Biochemist: The target is a PilT domain protein from Geodermatophilaceae, with this sequence: MRVLLDTHALVWAATTPERLGSGADVLADADVRLVSAVSIWELAIKQHLGKLSVGSDVRVWTRRVTSELVLDHLPVTADHAAAVEHLPDVHRDPFDRLLVAQAVAEGAVLLTADDRLTAYGDVVRLVG

The starting binder is an antibody Fv: VH: EVQLVESGGGLVQPGGSLRLSCAASEFIFDDQAMSWVRQAPGKGLEWVSVIAEGGNIAYADSVKGRFTISRDNSKNTLYLQMNSLRAEDTGVYYCARDKNDSMAYWGQGTLVTVSS VL: DIQMTQSPSSLSASVGDRVTITCQASQDIDYELNWYQQKPGKAPKLLIFDASDLQTGVPSRFSASGSGTDFTFTISSLQPEDIATYYCHQNYGLPYTFGQGTRLEIK

The two are predicted to dock like this:
């Protein structure tokens, strides 16, 4: 199974994996574990604004976590971005909408703590 | 659901101190932001302080240097230490916990009265 | 600090009326704006987040729109249970700030 981590799931996986609940087993058993450039971008914005902290420079933190958790980076492609047009109007957040579009395009399950995203269906797995 | 219960409010003289507590009914280990919000009698809501996700702390200018927010994850409890209290600090103090970056869970508040 | 200017400060309307409340930010806050309802003696209740997204369980007569600096909150058909004070709140940047509130009454 292919999994895609949202920003909070990524931070939990790196710091307190027990907070993922059953999501920790899903992540451990996955064939491919993806982290999107979208999540790194969101993390950088939130840390800059003081709304979230990982305790170090985001680029350095990301490199370490990617190595420790054996994650594959997922870039944002034009096809990913364009796919957002066809998502239902569940919510407004462009970061989350792009993550959902990427999960669909990559045949991955998006792990998220955000229960609003469950309205997108089986592509989303709620953790936490 | 997560339930939040504030305590520690009461009557205190100007210059005095109080420590407010906010106990959660479930785990708050998810590191989501938690805030204190106050409301003076007959007035609007005023954000007071937050422990943001990852531990960053911020205060409203009106309380900087006098109030200290803290969290004890082993007790599922948020605290607000209030020192050098002034009459304008009188009000109901709510704790709130974020869900998806919005203050979705609120306690029912505890009254703080600062009066001679 | 980001100032939130809410208007009107109070409002009277009849059951069934369309009610509109506005909120203006002192700088661009993108869509990081929330709307809260507070009934007398009760804690605030989140109605709308991210400028336009309805919180689970909130009736569809509530809606909101806007981005940047100008935001609008609407009740399409006022009900008696909607008597409350309504607040906008920005969570774009610290320190977070509320509007001054709009007290809504039924005529």
């Amino acid at each position: 199974m292919r999994v895609l981590l949202d920003t909070h799931a990524l931070v939990w996986a790196a710091t307190t994996p027990e907070r993922l609940g059953s999501g920790a087993d899903v992540l451990a058993d996955a064939d491919v574990r993806l982290v999107s450039a979208v999540s790194i971008w969101e993390l950088a914005i939130k840390q800059h604004l003081g709304k979230l902290s990982v305790g170090s420079d985001v680029r350095v933190w990301t490199r370490r976590v990617t190595s420790e958790l054996v994650l594959d980076h997922l870039p944002v492609t034009a096809d990913h971005a364009a796919a957002v047009e066809h998502l239902p109007d569940v919510h407004r957040d462009p970061f989350d909408r792009l993550l959902v579009a990427q999960a669909v395009a990559e045949g991955a399950v998006l792990l998220t703590a955000d229960d609003r995203l469950t309205a997108y269906g089986d592509v989303v797995r709620l953790v936490g | 659901e997560v339930q939040l219960v504030e305590s520690g409010g009461g009557l205190v003289q100007p210059g005095g101190s109080l420590r407010l507590s906010c106990a959660a009914s479930e785990f708050i280990f998810d590191d989501q932001a938690m805030s204190w919000v106050r409301q003076a009698p007959g007035k609007g809501l005023e954000w007071v302080s937050v422990i943001a996700e990852g531990g960053n702390i911020a205060y409203a200018d009106s309380v900087k240097g006098r109030f200290t927010i803290s969290r004890d994850n082993s007790k599922n409890t948020l605290y607000l230490q209030m020192n050098s209290l002034r009459a304008e600090d009188t009000g109901v103090y709510y704790c709130a916990r974020d869900k998806n970056d919005s203050m979705a869970y609120w306690g029912q508040g505890t009254l703080v009265t600062v009066s001679s | 600090d980001i100032q939130m200017t809410q208007s009107p400060s109070s409002l009277s309307a009849s059951v069934g009326d369309r009610v509109t409340i506005t909120c203006q930010a002192s700088q661009d806050i993108d869509y990081e704006l929330n709307w809260y309802q507070q009934k007398p003696g009760k804690a605030p209740k989140l109605l709308i987040f991210d400028a336009s997204d309805l919180q689970t369980g909130v009736p569809s007569r509530f809606s909101a729109s806007g981005s940047g600096t100008d935001f609008t909150f609407t009740i399409s058909s006022l009900q008696p249970e909607d008597i409350a004070t309504y607040y906008c709140h920005q969570n774009y940047g610290l320190p977070y700030t509320f509007g001054q509130g709009t007290r809504l009454e039924i005529k």

Where do they meet?

Structural biologist: All structures and binding outcomes here are computed, not measured. The site includes the target's helical residues His8, Arg19, Glu42, Lys46 and Arg116, and loops around Lys51, Arg92 and Asp114. Binder residues carry H: or L: for the heavy or light chain, numbered sequentially along each; target residues have no prefix.

Biochemist: The first round is H:p.Ile57Thr + H:p.Asp101Glu. H:Ile57 has no stable target contact, while H:Asp101 in CDR-H3 forms a salt bridge with Lys46, near the like-charged Glu42. What would you expect?

Structural biologist: Expect roughly unchanged binding, so the start remains the running best. H:Glu101 reaches His8, and the L:Tyr92 backbone gains a hydrogen bond to Lys51. The longer acid retains both the attraction to Lys46 and the proximity to Glu42, perhaps leaving the balance similar.

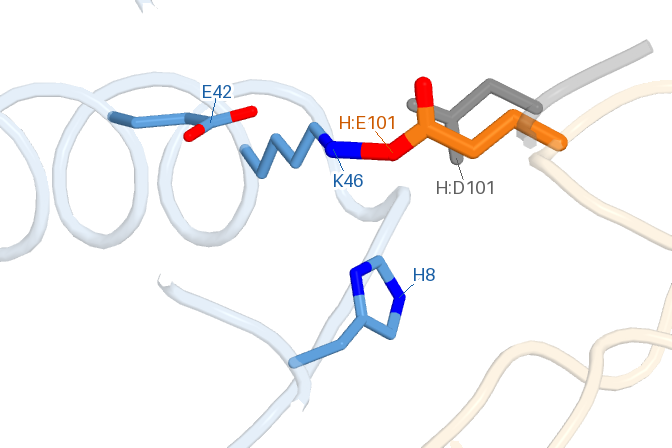
H:p.Asp101Glu beside His8, Glu42 and Lys46, with the old side chain gray, the new one orange and target residues blue. Dashes in these pictures mark polar contacts in a single prediction; the text goes by what most predictions agree on, which may be fewer bonds.

Biochemist: Framework residue L:Phe49 rests against Arg116, and L:Tyr96 in CDR-L3 grazes Lys51. Does L:p.Phe49Asn + L:p.Tyr96Gln push affinity up or down?

Structural biologist: Far down, by prediction, and the pair is dropped. No reliable pose emerges. Replacing two aromatic rings with polar amides may remove supporting packing, but I cannot separate their effects.

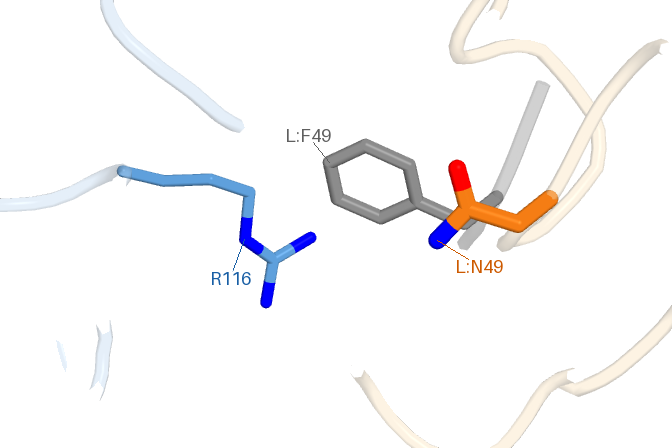
L:p.Phe49Asn shown with target Arg116.

Biochemist: L:Asp53 in CDR-L2 lies against His91 and hydrogen-bonds to the Arg92 backbone. Does L:p.Asp53Leu improve binding?

Structural biologist: No, predicted binding is much worse, so aspartate stays. The new contacts are uncertain, but leucine's side chain cannot hydrogen-bond and probably suits this polar patch poorly.

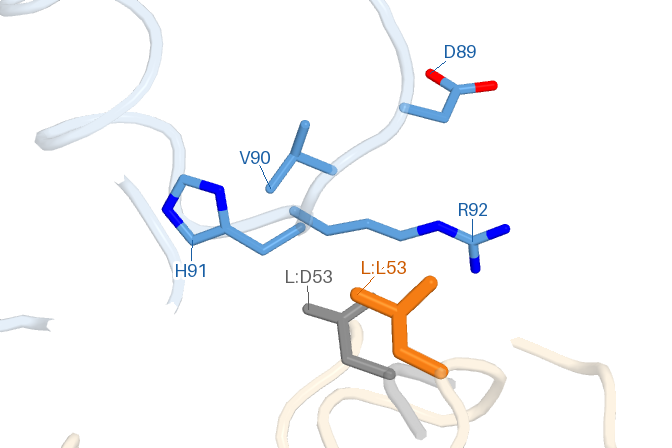
L:p.Asp53Leu beside target Val90, His91 and Arg92.

Biochemist: H:Ala52 in CDR-H2 sits against Lys51, and H:Lys99 in CDR-H3 brushes Ala113 and Asp115. After H:p.Ala52Val + H:p.Lys99Ser, does the binder attach better?

Structural biologist: No, it is predicted to attach less well, and neither is kept. Without a dependable pose, I can only suggest crowding by valine or the loss of a positive charge near Asp115.

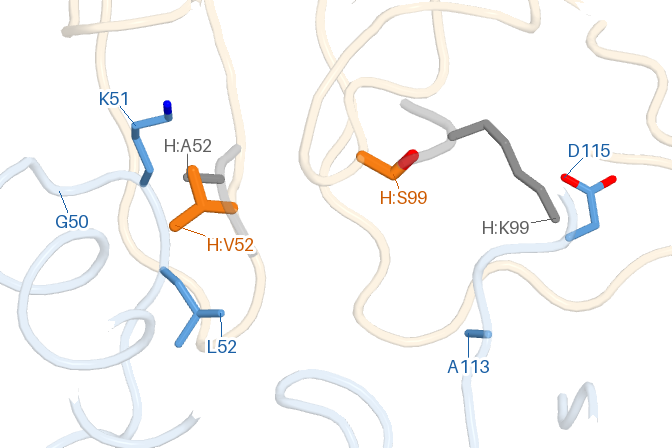
H:p.Ala52Val + H:p.Lys99Ser with target Lys51, Ala113 and Asp115.

Biochemist: Next is H:p.Asp30Glu + H:p.Ala52Val + L:p.Phe49Leu. H:Asp30 in CDR-H1 skims Arg19; the other two contact Lys51 and Arg116, respectively. The predicted binding consequence?

Structural biologist: None. The result is close enough that the start stays. H:Val52 and L:Leu49 preserve their packing, while H:Glu30 sits near the like-charged Glu18. A backbone hydrogen bond from L:Tyr92 to Lys51 appears, and that from H:Asn56 to Gly50 disappears. Valine seems tolerable here, which casts suspicion on the previous round's serine.

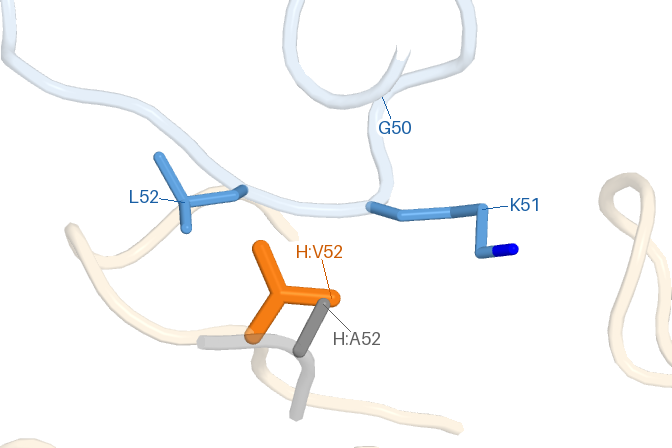
H:p.Ala52Val beside target Gly50, Lys51 and Leu52.

Biochemist: In CDR-H1, H:Ile28 has no lasting contact and H:Gln32 grazes His8 and Trp12. L:Ser52 hydrogen-bonds to Arg92. Would H:p.Ile28Leu + H:p.Gln32Asp + L:p.Ser52Gly bind any differently from the running best?

Structural biologist: Yes, more strongly in the prediction, and it becomes the running best. H:Asp32 forms a salt bridge with Arg19, while H:Leu28 stays unengaged and L:Gly52 hardly reaches Arg92. The new charge pair is a plausible reason, though all three changed together.

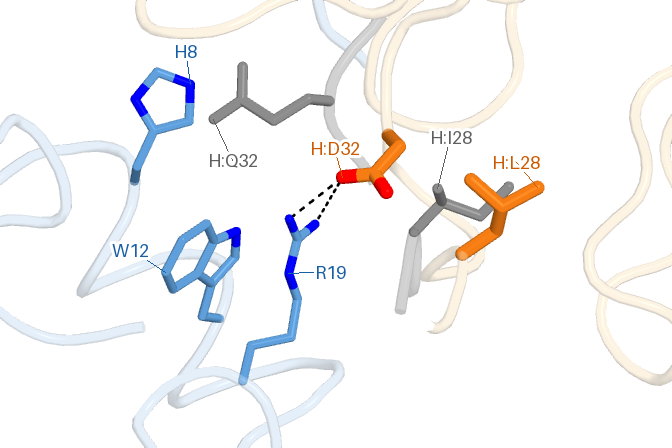
H:p.Gln32Asp + H:p.Ile28Leu with target His8, Trp12 and Arg19.

Biochemist: H:Asp30 now has no steady partner. What would you expect from H:p.Asp30Tyr?

Structural biologist: Expect stronger binding, and this is carried forward. H:Tyr30 takes over from H:Phe29 in packing against Arg19. An aromatic ring offers arginine a broad surface, which probably complements the neighboring salt bridge. Elsewhere, H:Asp101 gains a bridge to Lys51 and H:Ser102 a hydrogen bond to Arg116, while H:Lys99 loses a bridge to Asp115.

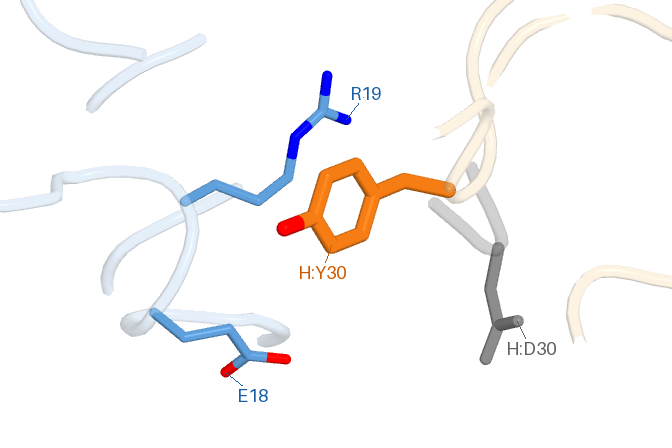
H:p.Asp30Tyr beside target Glu18 and Arg19.

Biochemist: H:Tyr30 leans on Arg19, H:Asn100 in CDR-H3 hydrogen-bonds to Asp114, and L:Gly52 skims Arg92. Does H:p.Tyr30Glu + H:p.Asn100His + L:p.Gly52Glu move affinity up or down?

Structural biologist: Down, as computed, so the running best stands. Neither glutamate finds a stable partner. H:His100 lies against Asp114 and Arg116 without the asparagine's hydrogen bond. Losing that bond and the tyrosine packing could both contribute.

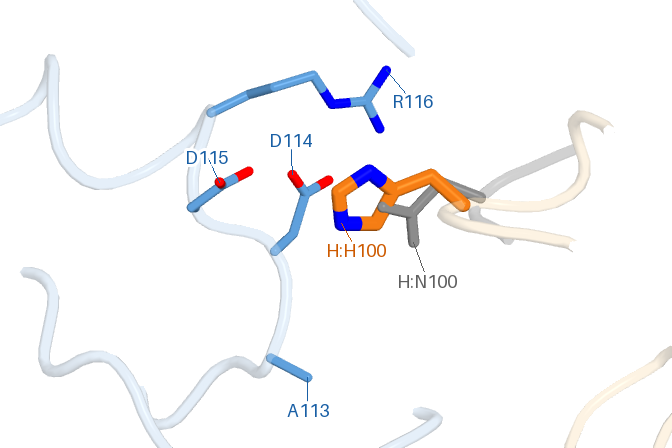
H:p.Asn100His with target Asp114, Asp115 and Arg116.

Biochemist: H:Ser102 hydrogen-bonds to Arg116, and L:Tyr92 in CDR-L3 lightly touches Leu49 and Lys51. Does the binder attach better after H:p.Ser102Pro + L:p.Tyr92Ser?

Structural biologist: No, less well in the model, and both are discarded. L:Ser92 bonds to Lys51 through its backbone, but H:Pro102 loses hold of Arg116. H:Asp101 also loses both salt bridges, and H:Asn100 its bond to Asp114. Proline's constrained backbone may distort this stretch of CDR-H3.

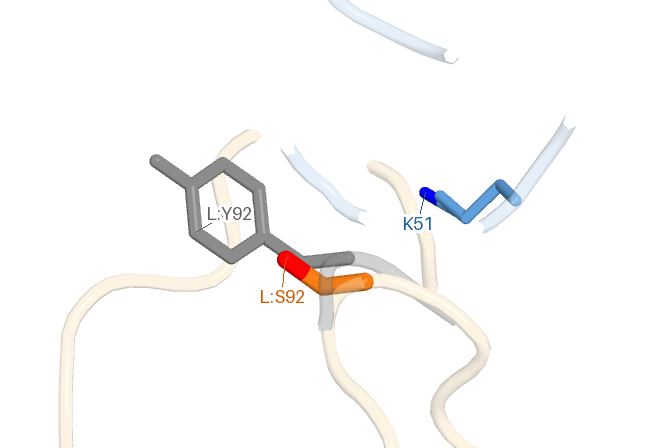
L:p.Tyr92Ser beside target Lys51.

Biochemist: H:Glu53 in CDR-H2 hydrogen-bonds to His8, packs against His8 and Leu52, and pairs backbones with Ser53. H:Asn100 bonds to Asp114. A verdict on the predicted effect of H:p.Glu53Asp + H:p.Asn100Tyr?

Structural biologist: Decline. It is large, and neither is kept. There is no trustworthy pose to inspect, but the shorter acid might fall short of His8, or the bulky tyrosine might crowd Asp114.

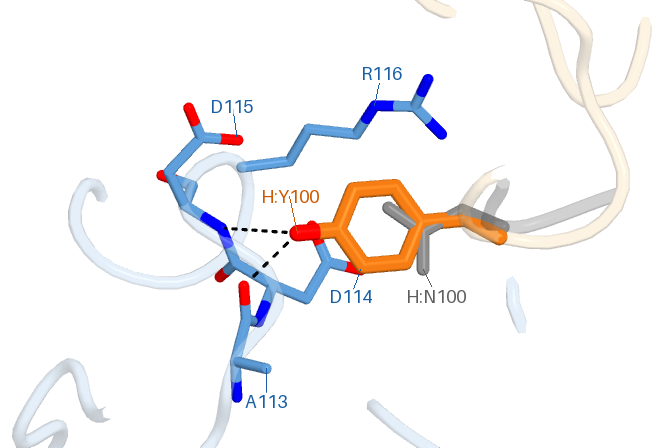
H:p.Asn100Tyr with target residues Ala113 to Arg116.

Biochemist: H:Tyr30 and H:Asp32 both hold Arg19, while L:Gly52 brushes Arg92. Would the reversions H:p.Tyr30Asp + H:p.Asp32Gln + L:p.Gly52Ser leave it binding differently?

Structural biologist: Yes, more weakly by prediction, so they are rejected. Neither heavy-chain position keeps a steady contact, and L:Ser52 only grazes Arg92. Salt bridges gained at Asp115 and Arg116 apparently cannot make up for releasing Arg19 and other contacts.

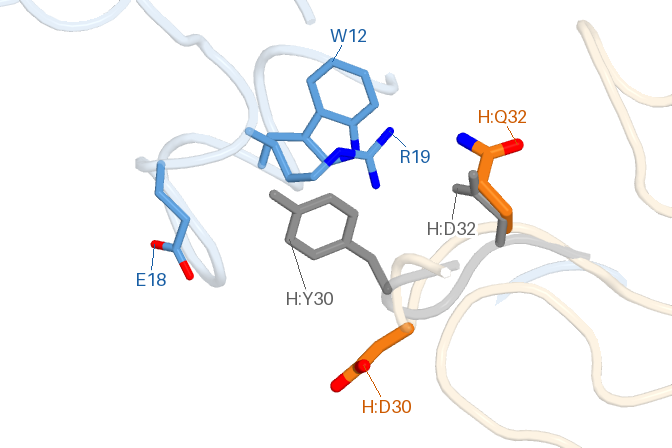
H:p.Tyr30Asp + H:p.Asp32Gln with target Trp12, Glu18 and Arg19.

Biochemist: L:Asp50 packs against Arg92 and bonds to it through the backbone, near the like-charged Asp93. L:Gln55 hydrogen-bonds to Arg116, and the L:Asn91 backbone to Lys51. What would you expect from L:p.Asp50Gly + L:p.Gln55Lys + L:p.Asn91Ser?

Structural biologist: Expect weaker binding, leaving the running best unchanged. L:Ser91 preserves the backbone bond, but L:Gly50 scarcely meets Arg92 and L:Lys55 has no stable partner. Removing an acid and adding a base probably suits these two arginines poorly.

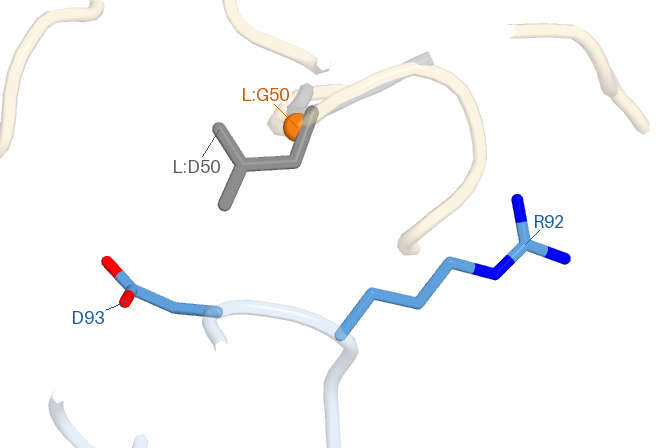
L:p.Asp50Gly beside target Arg92 and Asp93.

Biochemist: H:Asp101 bridges Lys46 and Lys51, and L:Phe49 rests on Arg116. Does H:p.Asp101Glu + L:p.Phe49Leu improve binding?

Structural biologist: Yes, in the prediction, making this the running best. H:Glu101 keeps the Lys46 bridge and packs against His8 and Lys46, although Glu42 is close. L:Leu49 still meets Arg116. L:Glu32 now bridges Lys51, L:Asp50 bridges Arg116, and L:Tyr31 hydrogen-bonds to Asp93. Each substitution appeared earlier in a neutral round, so the benefit may depend on their pairing or on the surrounding sequence.

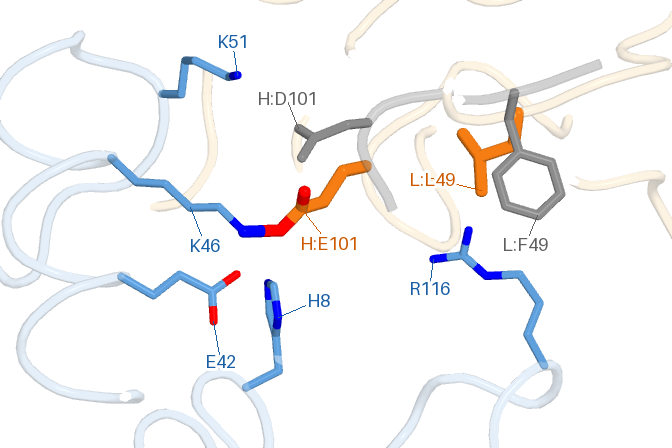
H:p.Asp101Glu + L:p.Phe49Leu with target His8, Glu42, Lys46, Lys51 and Arg116.

Biochemist: H:Leu28 is unengaged, H:Tyr30 covers Thr16 and Arg19, and H:Asp32 bridges Arg19. Does H:p.Leu28Ile + H:p.Tyr30Ser + H:p.Asp32Gln send affinity up or down?

Structural biologist: Sharply down, as modelled, and the set is dropped. H:Ile28 stays unengaged, H:Ser30 just reaches Arg19, and H:Gln32 touches it without a charge to pair. This again suggests that the ring and acid together matter.

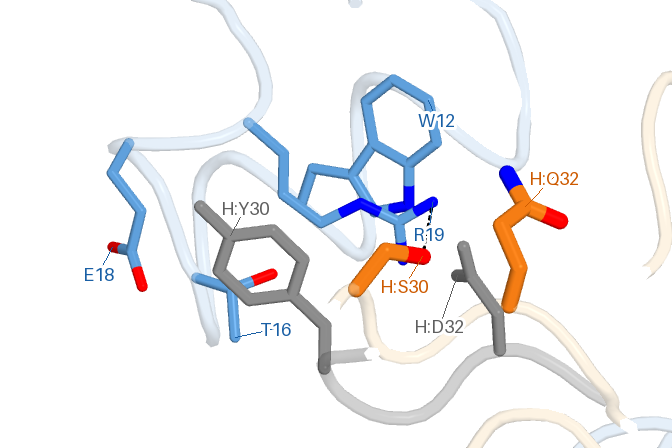
H:p.Tyr30Ser + H:p.Asp32Gln with target Trp12, Thr16 and Arg19.

Biochemist: L:Glu32 in CDR-L1 forms a salt bridge with Lys51. Does the binder attach better after L:p.Glu32Ala?

Structural biologist: No, it is expected to attach less well, so glutamate stays. Alanine makes no lasting contact, and H:Glu53 loses a backbone bond to Lys51. This single substitution supports the value of an acid beside that lysine.

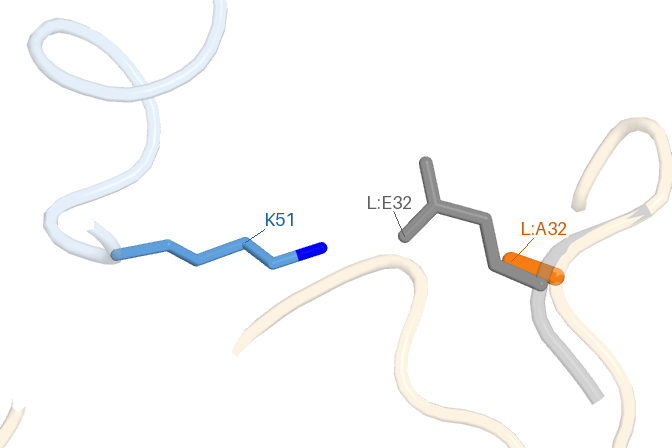
L:p.Glu32Ala beside target Lys51.

Biochemist: H:Asn56 in CDR-H2 nestles against Gly50 and hydrogen-bonds to its backbone. What is predicted for H:p.Asn56Glu?

Structural biologist: Decline. It is steep, so asparagine stays. H:Glu56 contacts Ser53 instead, and the backbone bond between H:Glu53 and Lys51 goes. Asparagine can donate a hydrogen bond to a backbone carbonyl, whereas a carboxylate cannot, which likely explains the cost.

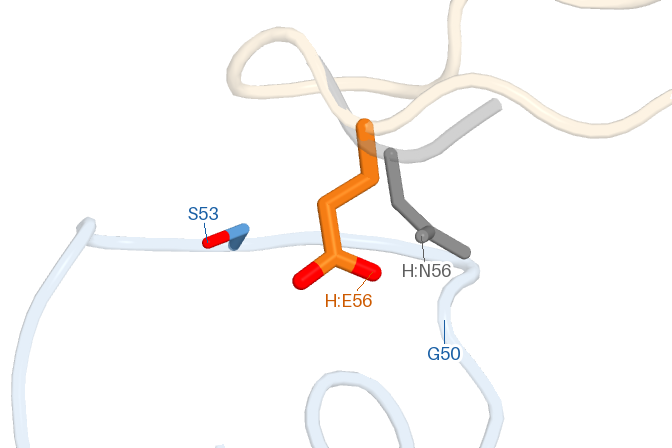
H:p.Asn56Glu with target Gly50 and Ser53.

Biochemist: H:Tyr30 contacts Thr16 and Arg19, while H:Ala52 and the L:Asn91 backbone meet Lys51. Would H:p.Tyr30Asp + H:p.Ala52Gly + L:p.Asn91Asp bind differently from the running best?

Structural biologist: Yes, far more weakly by prediction, and none is kept. L:Asp91 retains the backbone bond, but H:Asp30 merely brushes Thr16 and H:Gly52 loses Lys51. H:Phe29 and H:Asp31 engage Arg19, apparently without making up for the lost packing. The individual costs remain unresolved.

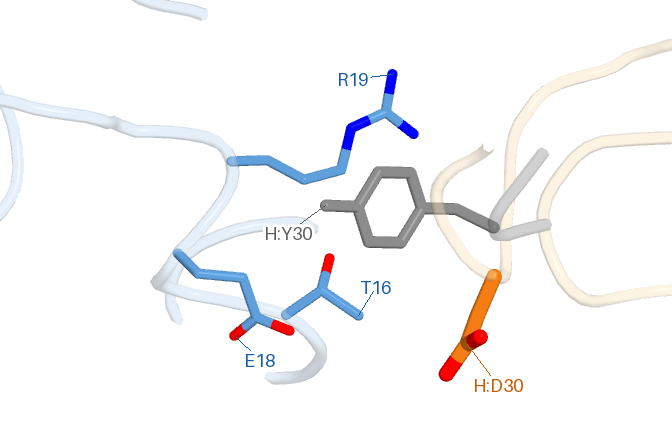
H:p.Tyr30Asp beside target Thr16, Glu18 and Arg19.

Biochemist: Which design comes out best overall?

Structural biologist: The one from round thirteen: VH: EVQLVESGGGLVQPGGSLRLSCAASEFLFYDDAMSWVRQAPGKGLEWVSVIAEGGNIAYADSVKGRFTISRDNSKNTLYLQMNSLRAEDTGVYYCARDKNESMAYWGQGTLVTVSS VL: DIQMTQSPSSLSASVGDRVTITCQASQDIDYELNWYQQKPGKAPKLLILDAGDLQTGVPSRFSASGSGTDFTFTISSLQPEDIATYYCHQNYGLPYTFGQGTRLEIK

It carries H:p.Ile28Leu + H:p.Asp30Tyr + H:p.Gln32Asp + H:p.Asp101Glu + L:p.Phe49Leu + L:p.Ser52Gly. Its predicted binding is far better than the start's, with moderate confidence in the modelled interface.

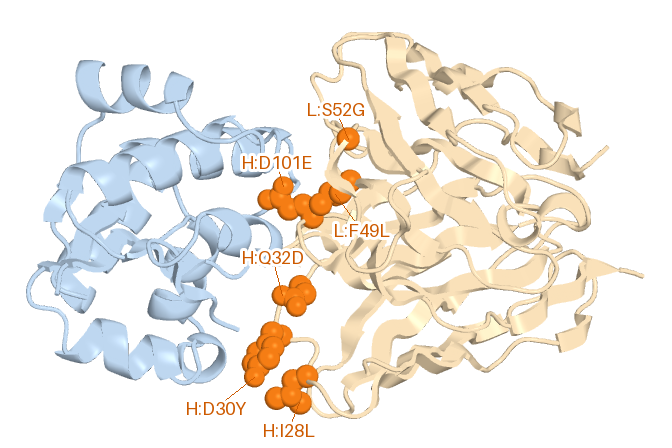
The whole final complex, with the target pale blue, the binder pale orange and side chains that differ from the start as orange spheres.

Biochemist: What does this target want from a binder?

Structural biologist: The predictions favor acids placed against its basic residues, supported by packing. Arg19 takes aromatic H:Tyr30 and acidic H:Asp32, and Lys46 takes H:Glu101. Lys51 takes L:Glu32 and a small nonpolar side chain at H:52. Arg116 takes L:Asp50, L:Asp53 and a hydrophobic residue at L:49. Hydrogen bonds complete the fit, with H:Asn56 at Gly50, H:Glu53 at His8 and H:Asn100 around Asp114 and Asp115.

Single substitutions give the clearest support for H:Tyr30, H:Asn56, L:Glu32 and L:Asp53; the rest relies on contacts and combined changes. The predictions disfavor adding acid indiscriminately, especially in place of the ring at H:30 or the amide at H:56. More tentatively, they argue against rings at H:100, proline at H:102 and stripping side chains that pack against the target.